# Designing a minibinder against a tetratricopeptide repeat protein

The target is a bacterial tetratricopeptide repeat protein.

Target sequence: MELNDLVYKKIVKLSEQGDELADNFKHDKAILKYEQALNLLPKPIYNWEAATWLFTALGDVYYLNDKYETSLNYFLEAEKCPDGLDNPFIYVRIGECFYELNNFKQAQDYLIRAYMLDGEEVFSDADPKYLNYIKALI

Starting binder sequence: DDDDDDDDEELRELLEELRSLPSSVSFSFLFRLVRSSPAFRRDRGDDDDASSSSSSAGGAASRRRRRIFRLLLRASLERALR

This is the structural model for those sequences.
């Protein structure tokens, strides 16, 4: 089922505004824009691949703001949506969030899965401790 | 072209490339494409000792990679809404 064209344009515009705000370190305002975009998707939102990417954007902003529990929840929502499965970026971020929350069993699982999908490069934008952690295990 | 910086020409080219690919192309393929792009790689591009690199650093290279990733997410969103 396709979106109404007006709704489509609003979602894209809000996402673009969120990106610009996040680029300028205005995390709280960026979050509001992404949430507004997400709220425009018809329910059930899990049927929309667009929800995957909006959840991922939200997870990433919270991650950059060191809010790991909230970040984790958003990345786990993204994983449930279309194309969230087998996504190395989503997996590495979930693993990093679990690591920061001291859930090392889950951290190990997700970080290793990200590594198996994409190698060391998916870790290149994160603290090196995460890659070092799993290299000791594999 | 650009509203902010001349440095954004590479990002604009990357976005156009992402938009042009068939909708059947997976996110994982797009992500690999992004990471191999000139816009994403370091200036020299061959610094292999940087596996422990920069990700916690707040420098210009780290900021640029985050911008590129957000462009990937937005392009993926646009493709998903079609």

All structures and outcomes here are computed predictions, and none has been tested by experiment.

## The binder's helix 4

Is the p.Arg63Ile mutant of the binder predicted to gain or lose affinity for the target?

It gains predicted affinity over the starting design. Binder Arg63, in helix 4, rests against target Phe25 and hydrogen-bonds to the backbone of target Asp23. Isoleucine gives up the hydrogen bond but keeps the ring contact, and binder Arg70 gains a salt bridge to target Asp60. A compact nonpolar side chain may suit the aromatic ring better than a flexible, charged one. This mutant becomes the best design so far.

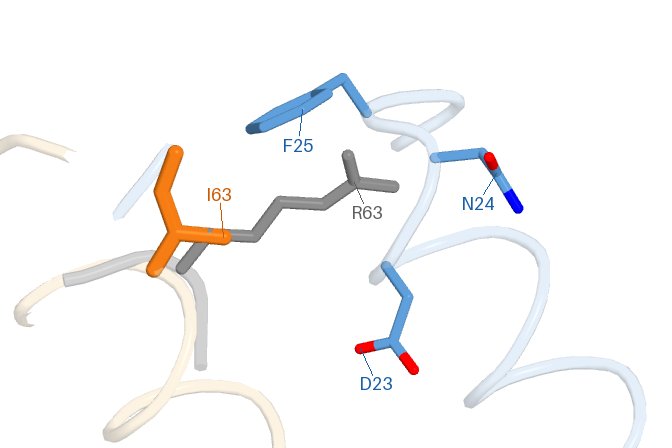
The p.Arg63Ile replacement beside target Asp23, Asn24 and Phe25, with the old side chain in gray, the new one in orange and target residues in blue. These views use one predicted model apiece and draw its polar contacts as dashes; the discussion ignores those that don't recur across predictions.

Does p.Arg74Tyr make the modelled binder stickier to the target?

No, it is predicted to be less sticky than the best design so far. Binder Arg74, further along helix 4, forms salt bridges with target Glu16 and Asp19. Tyrosine lies against target Val12 and Glu16 and hydrogen-bonds to the latter, but offers no positive charge. The binder also shifts, trading contacts elsewhere. Lost charge pairing is a likely cause, and arginine stays.

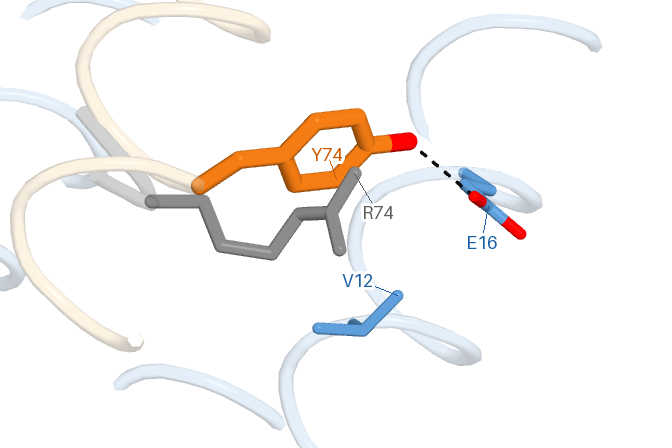
The p.Arg74Tyr replacement near target Val12 and Glu16, with the old binder laid onto the new pose.

Is the p.Arg66Lys mutant expected to bind the target worse?

No, it is predicted to bind about equally well. At this helix 4 position, arginine and lysine both lean on target Leu64, probably through their hydrocarbon stems. Binder Phe31 loses touch with target Val122, and the bridge from binder Arg70 to target Asp60 disappears, at little apparent cost. The replacement is not carried forward.

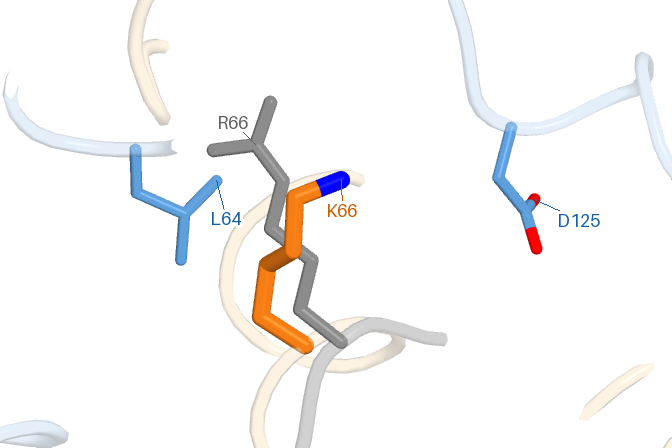
The p.Arg66Lys replacement with target Leu64 and Asp125.

## Helix 2 and the middle of helix 4

Does p.Phe31Gly + p.Arg35His + p.Arg82Gln leave predicted binding intact?

No, it severely impairs predicted binding and is set aside. In the best design so far, binder Phe31 in helix 2 touches target Val122, while binder Arg35 pairs with target Asp118 and lies against target Glu121. The binder's terminal Arg82 only grazes target Tyr8. The mutant cannot be placed reliably on the target. Glycine removes a ring and tends to loosen helices, and histidine is short and mostly neutral, but no single replacement can be blamed.

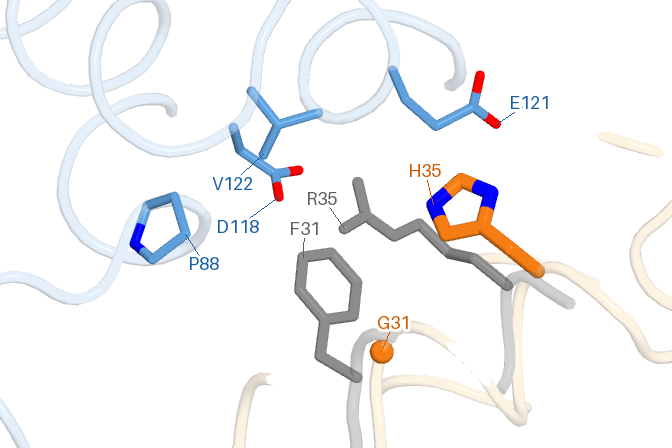
The p.Arg35His + p.Phe31Gly replacements laid onto the earlier pose, near target Pro88, Asp118, Glu121 and Val122.

Would p.Arg70Ala + p.Arg74Asn + p.Ser76Leu count as affinity-maturing in the predictions?

No, it sharply erodes computed affinity and is dropped. Beforehand, binder Arg70 forms salt bridges with target Asp23 and Asp60, binder Arg74 does so with target Glu16 and Asp19, and binder Ser76 sits against target Trp53. Afterwards, no dependable binding arrangement emerges. Stripping positive charge from helix 4 opposite this acidic surface plausibly hurts, and leucine might crowd the tryptophan, though these effects cannot be separated.

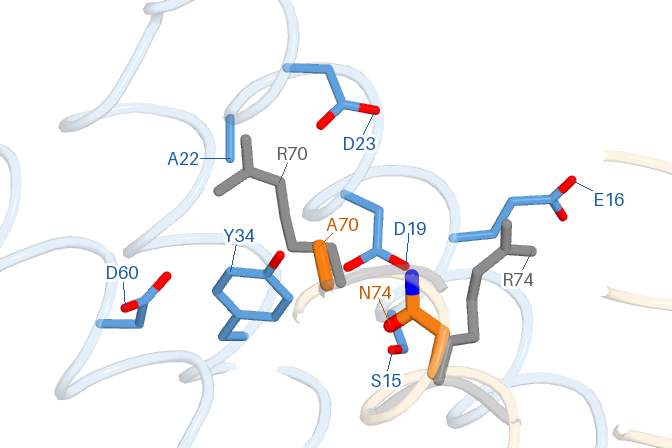
The p.Arg70Ala + p.Arg74Asn replacements laid onto the earlier pose, facing target Glu16, Asp19, Asp23 and Asp60.

## The C-terminal turns of helix 4

If p.Leu77Ala were adopted, would it be worth keeping for predicted binding?

No, predicted binding declines steeply. Binder Leu77 nestles among target Ile11, Ala50 and Leu54. With alanine there, the binder's position becomes uncertain. A lone methyl group is probably too small to fill this hydrophobic patch, and leucine stays.

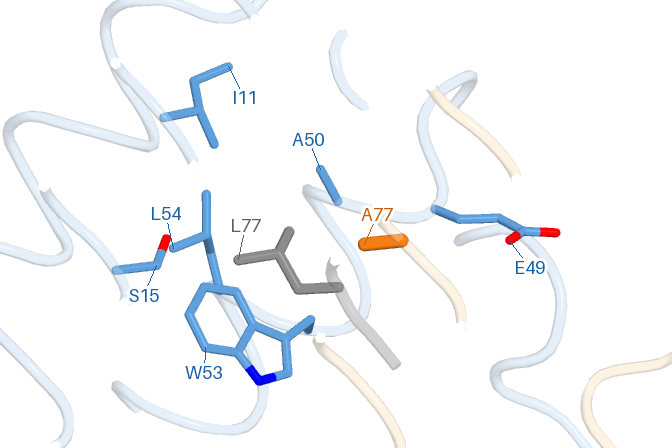
The p.Leu77Ala replacement among target Ile11, Ala50, Trp53 and Leu54.

Does the p.Arg74His mutant gain or lose computed affinity?

It loses a great deal of computed affinity and is discarded. Where binder Arg74 reaches target Glu16 and Asp19, the mutant has no trustworthy placement to inspect. Histidine, like tyrosine, is largely uncharged at neutral pH, so both results suggest that these acids favor a long, positive partner.

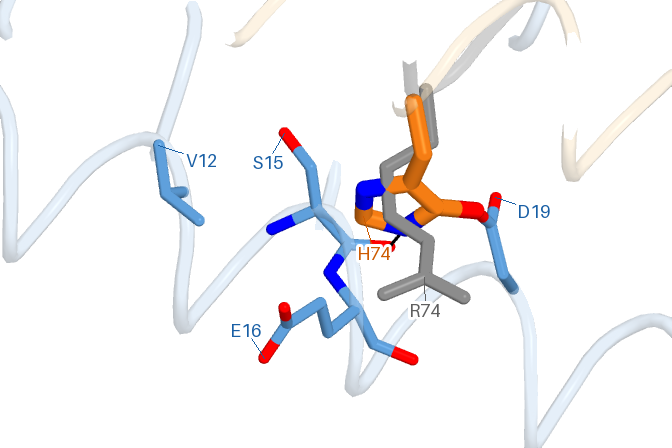
The p.Arg74His replacement with target Val12, Ser15, Glu16 and Asp19.

Is p.Ala80Lys predicted to make this binder stickier?

No, the prediction is far less sticky, and alanine is retained. Binder Ala80 lies against target Glu49, so lysine might seem to offer a salt bridge. Yet the mutant finds no well-defined position on the target. There may be too little room here for a long side chain, whatever its charge.

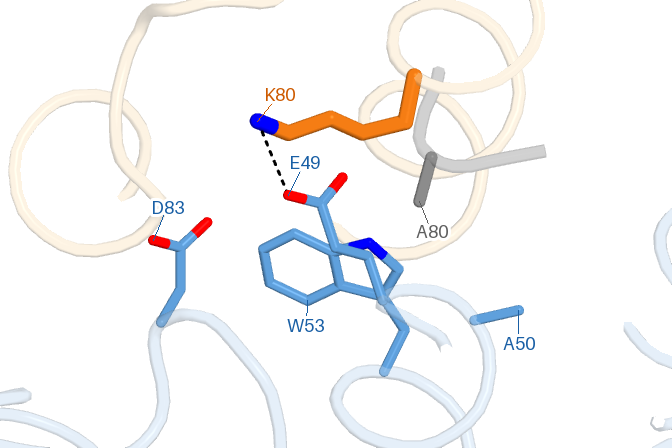
The p.Ala80Lys replacement near target Glu49, Ala50, Trp53 and Asp83.

Is the p.Leu77His mutant going to bind worse in the predictions?

Yes, it is predicted to bind much worse and is not kept. Binder Leu77 fits against target Ile11, Ala50 and Leu54, whereas the histidine mutant cannot be positioned with confidence. Alanine suggests that this site needs bulk, and histidine suggests that a flat, polar ring is the unsuitable kind.

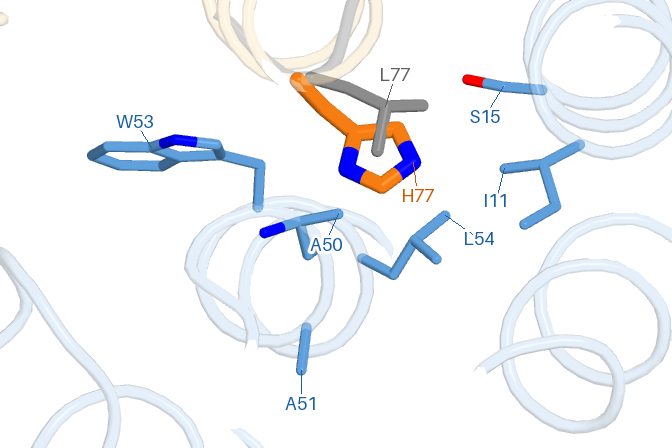
The p.Leu77His replacement laid onto the earlier pose, among target Ile11, Ala50, Trp53 and Leu54.

## Across helices 2 and 4

Does p.Phe31Tyr leave modelled binding intact?

Yes, and it improves predicted binding. Binder Phe31 rests on target Val122, while tyrosine only brushes target Phe89, Asp118, Glu121 and Val122. Nearby, binder Arg35 moves its salt bridge from target Asp118 to Glu121 and gains hydrogen bonds to target Ser124 and the backbone of target Glu121. Binder Arg70 loses its bridge to target Asp60. The hydroxyl may suit this border between nonpolar and acidic surface, although tyrosine's own light contacts do not explain the gain. This mutant is now the best design so far.

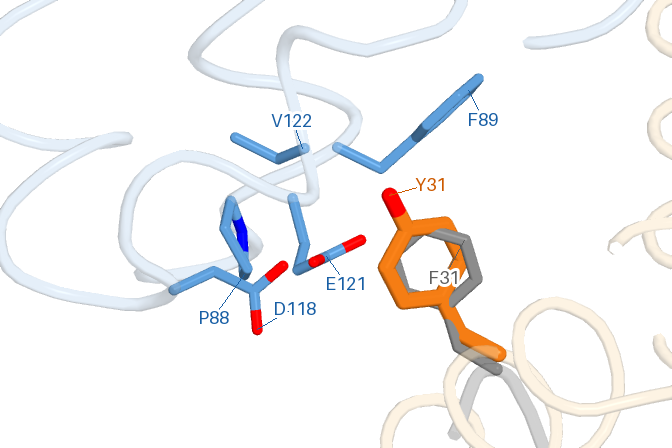
The p.Phe31Tyr replacement with target Pro88, Phe89, Asp118, Glu121 and Val122.

Would p.Arg67Met be expected to mature affinity?

No, predicted affinity stays about flat. Binder Arg67, in helix 4, lies against target Asp23 and forms a salt bridge with it. Methionine preserves the contact without the charge. The bridge may be dispensable because binder Arg70 also pairs with that aspartate. The best design so far keeps its arginine.

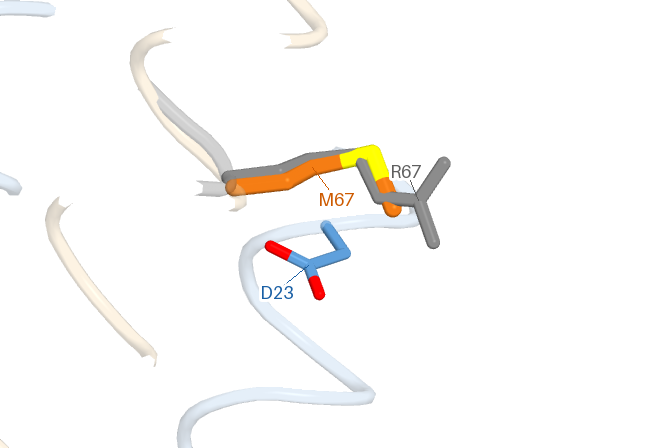
The p.Arg67Met replacement beside target Asp23.

If p.Arg35Ser + p.Arg66Asn + p.Glu78Gln were adopted, would predicted binding justify keeping it?

No, predicted binding falls sharply, and the mutant is left behind. In the best design so far, binder Arg35 engages target Glu121 and Ser124, binder Arg66 touches target Leu64, and binder Glu78 touches target Val12. The mutant yields no reliable complex. Serine is probably too short to sustain the polar network of binder Arg35, but the other replacements may contribute.

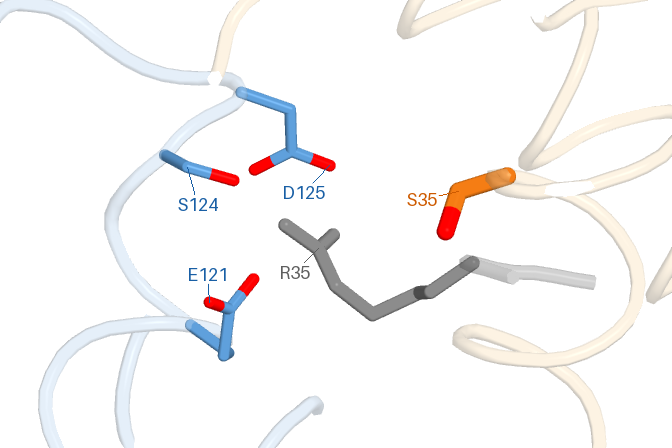
The p.Arg35Ser replacement laid onto the earlier pose, near target Glu121, Ser124 and Asp125.

Is the p.Ser28Gln + p.Arg66Glu + p.Phe69Ile mutant predicted to gain or lose affinity?

It gains predicted affinity and becomes the best design so far. Binder Ser28, in helix 2, has no consistent target contact, whereas the longer glutamine reaches target Pro88 and hydrogen-bonds to target Asp118 and the backbone of target Leu117. In helix 4, binder Glu66 still touches target Leu64 despite the charge reversal, and binder Ile69 keeps the contact with target Phe89.

Elsewhere, binder Phe27, Tyr31 and Arg32 settle against target Phe89, Val122 and Asp118, respectively. Binder Arg35 loses its salt bridge to target Glu121 and its hydrogen bond to target Ser124, and binder Leu81 leaves target Trp48. Glutamine's reach is an appealing explanation, but the gain belongs to the replacements together.

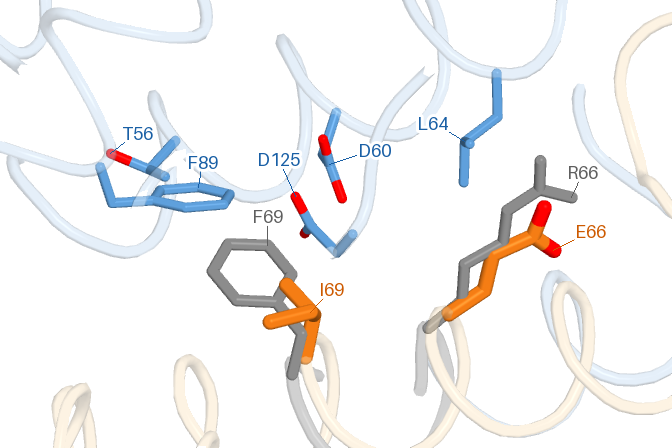
The p.Phe69Ile + p.Arg66Glu replacements with target Thr56, Asp60, Leu64, Phe89 and Asp125.

Does p.Tyr31Gln + p.Arg35Tyr + p.Ser76Gly make the modelled binder stickier?

No, it is predicted to be far less sticky and is not adopted. Binder position 31 exchanges ring contacts with target Phe89 and Val122 for a hydrogen bond to target Asp118. Binder position 35 loses its salt bridge to that aspartate, with tyrosine lying against target Glu121 and Val122. Binder Gly76 scarcely reaches target Trp53, on which serine rests. Binder Arg32 also loses packing against target Asp118, while binder Ile69 picks up target Asp125. Lost packing, lost charge and glycine's flexibility could all play a part.

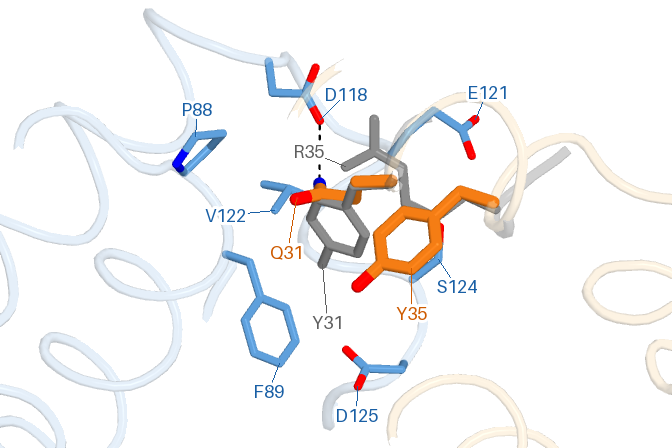
The p.Arg35Tyr + p.Tyr31Gln replacements near target Phe89, Asp118, Glu121 and Val122.

## The tip of helix 4

Is the p.Arg44Phe + p.Leu77Phe + p.Ala80Glu mutant expected to bind worse?

Yes, it is predicted to bind far worse and is dropped. Binder Arg44, in a loop, only skims target Glu121. Binder Leu77 sits among target Ile11, Ala50 and Leu54, and binder Ala80 adjoins target Glu49. The mutant's placement is too uncertain to show new contacts. Phenylalanine may overfill the leucine site, and glutamate may crowd or repel the target's glutamate. Both ideas fit the earlier mutants, but neither is isolated here.

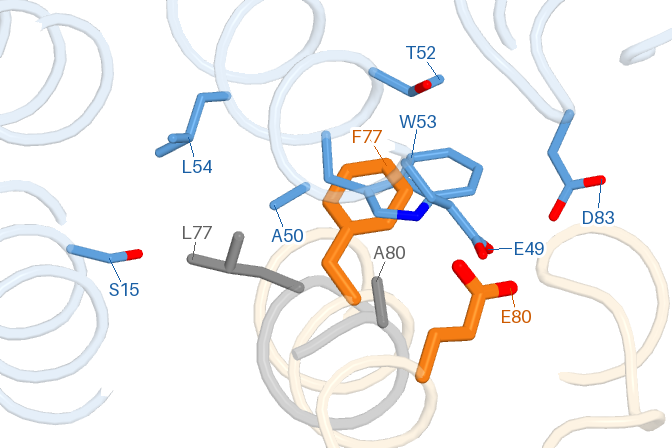
The p.Leu77Phe + p.Ala80Glu replacements laid onto the earlier pose, near target Glu49, Ala50, Trp53 and Leu54.

Does p.Leu81Val leave predicted binding intact?

No, it greatly impairs predicted binding, so leucine stays. Binder Leu81 tucks against target Leu3, Tyr8, Ile11 and Ala50, and with valine no convincing complex emerges. Although also hydrophobic, valine is shorter and branches closer to the backbone, so it may both fall short of this patch and weaken the helix end.

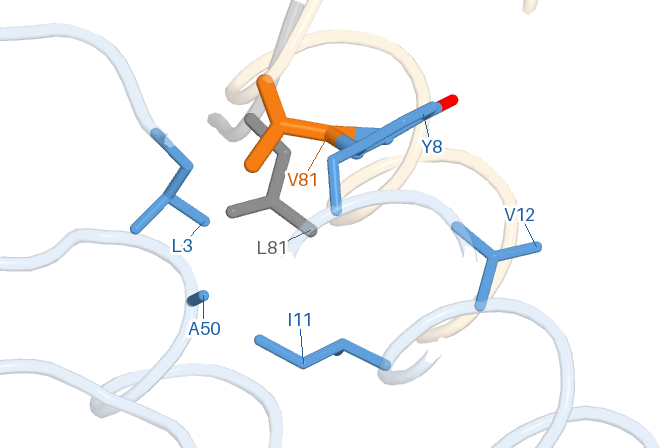
The p.Leu81Val replacement among target Leu3, Tyr8, Ile11, Val12 and Ala50.

## The whole interface

The best design overall carries p.Ser28Gln + p.Phe31Tyr + p.Arg63Ile + p.Arg66Glu + p.Phe69Ile. It is predicted to bind far better than the starting design, and its interface is modelled with confidence.

Final binder sequence: DDDDDDDDEELRELLEELRSLPSSVSFQFLYRLVRSSPAFRRDRGDDDDASSSSSSAGGAASIRRERIIRLLLRASLERALR

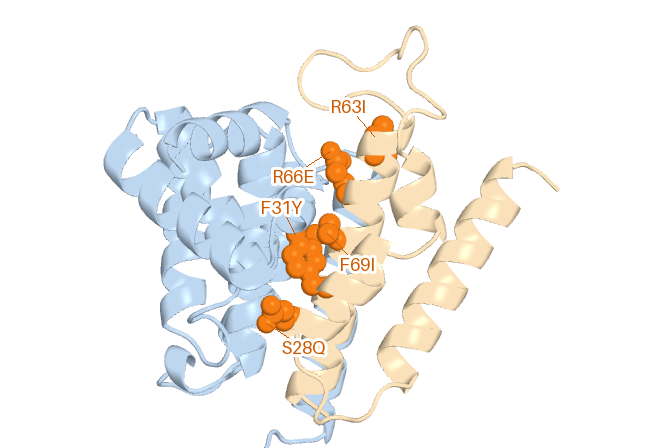
The final complex, with the target in pale blue, the binder in pale orange and side chains that differ from the start as orange spheres.

The predictions favor leucines at binder positions 77 and 81, against the hydrophobic patch around target Ile11 and Ala50, with a small alanine at binder position 80. They favor arginine at binder position 74, opposite target Glu16 and Asp19. Binder Arg35, Arg70 and Ser76 also appear worth preserving, though that evidence comes only from combined replacements.

Predicted gains come with nonpolar isoleucine at binder position 63, beside target Phe25, and aromatic tyrosine at binder position 31. Hydrogen-bonding Gln28 in the binder is favored as a set with its Glu66 and Ile69. Binder positions 66 and 67 seem not to need a positive charge.

The predictions argue against shrinking either anchoring leucine, putting a ring at binder position 77, neutralizing binder position 74, or placing a long, charged side chain at binder position 80.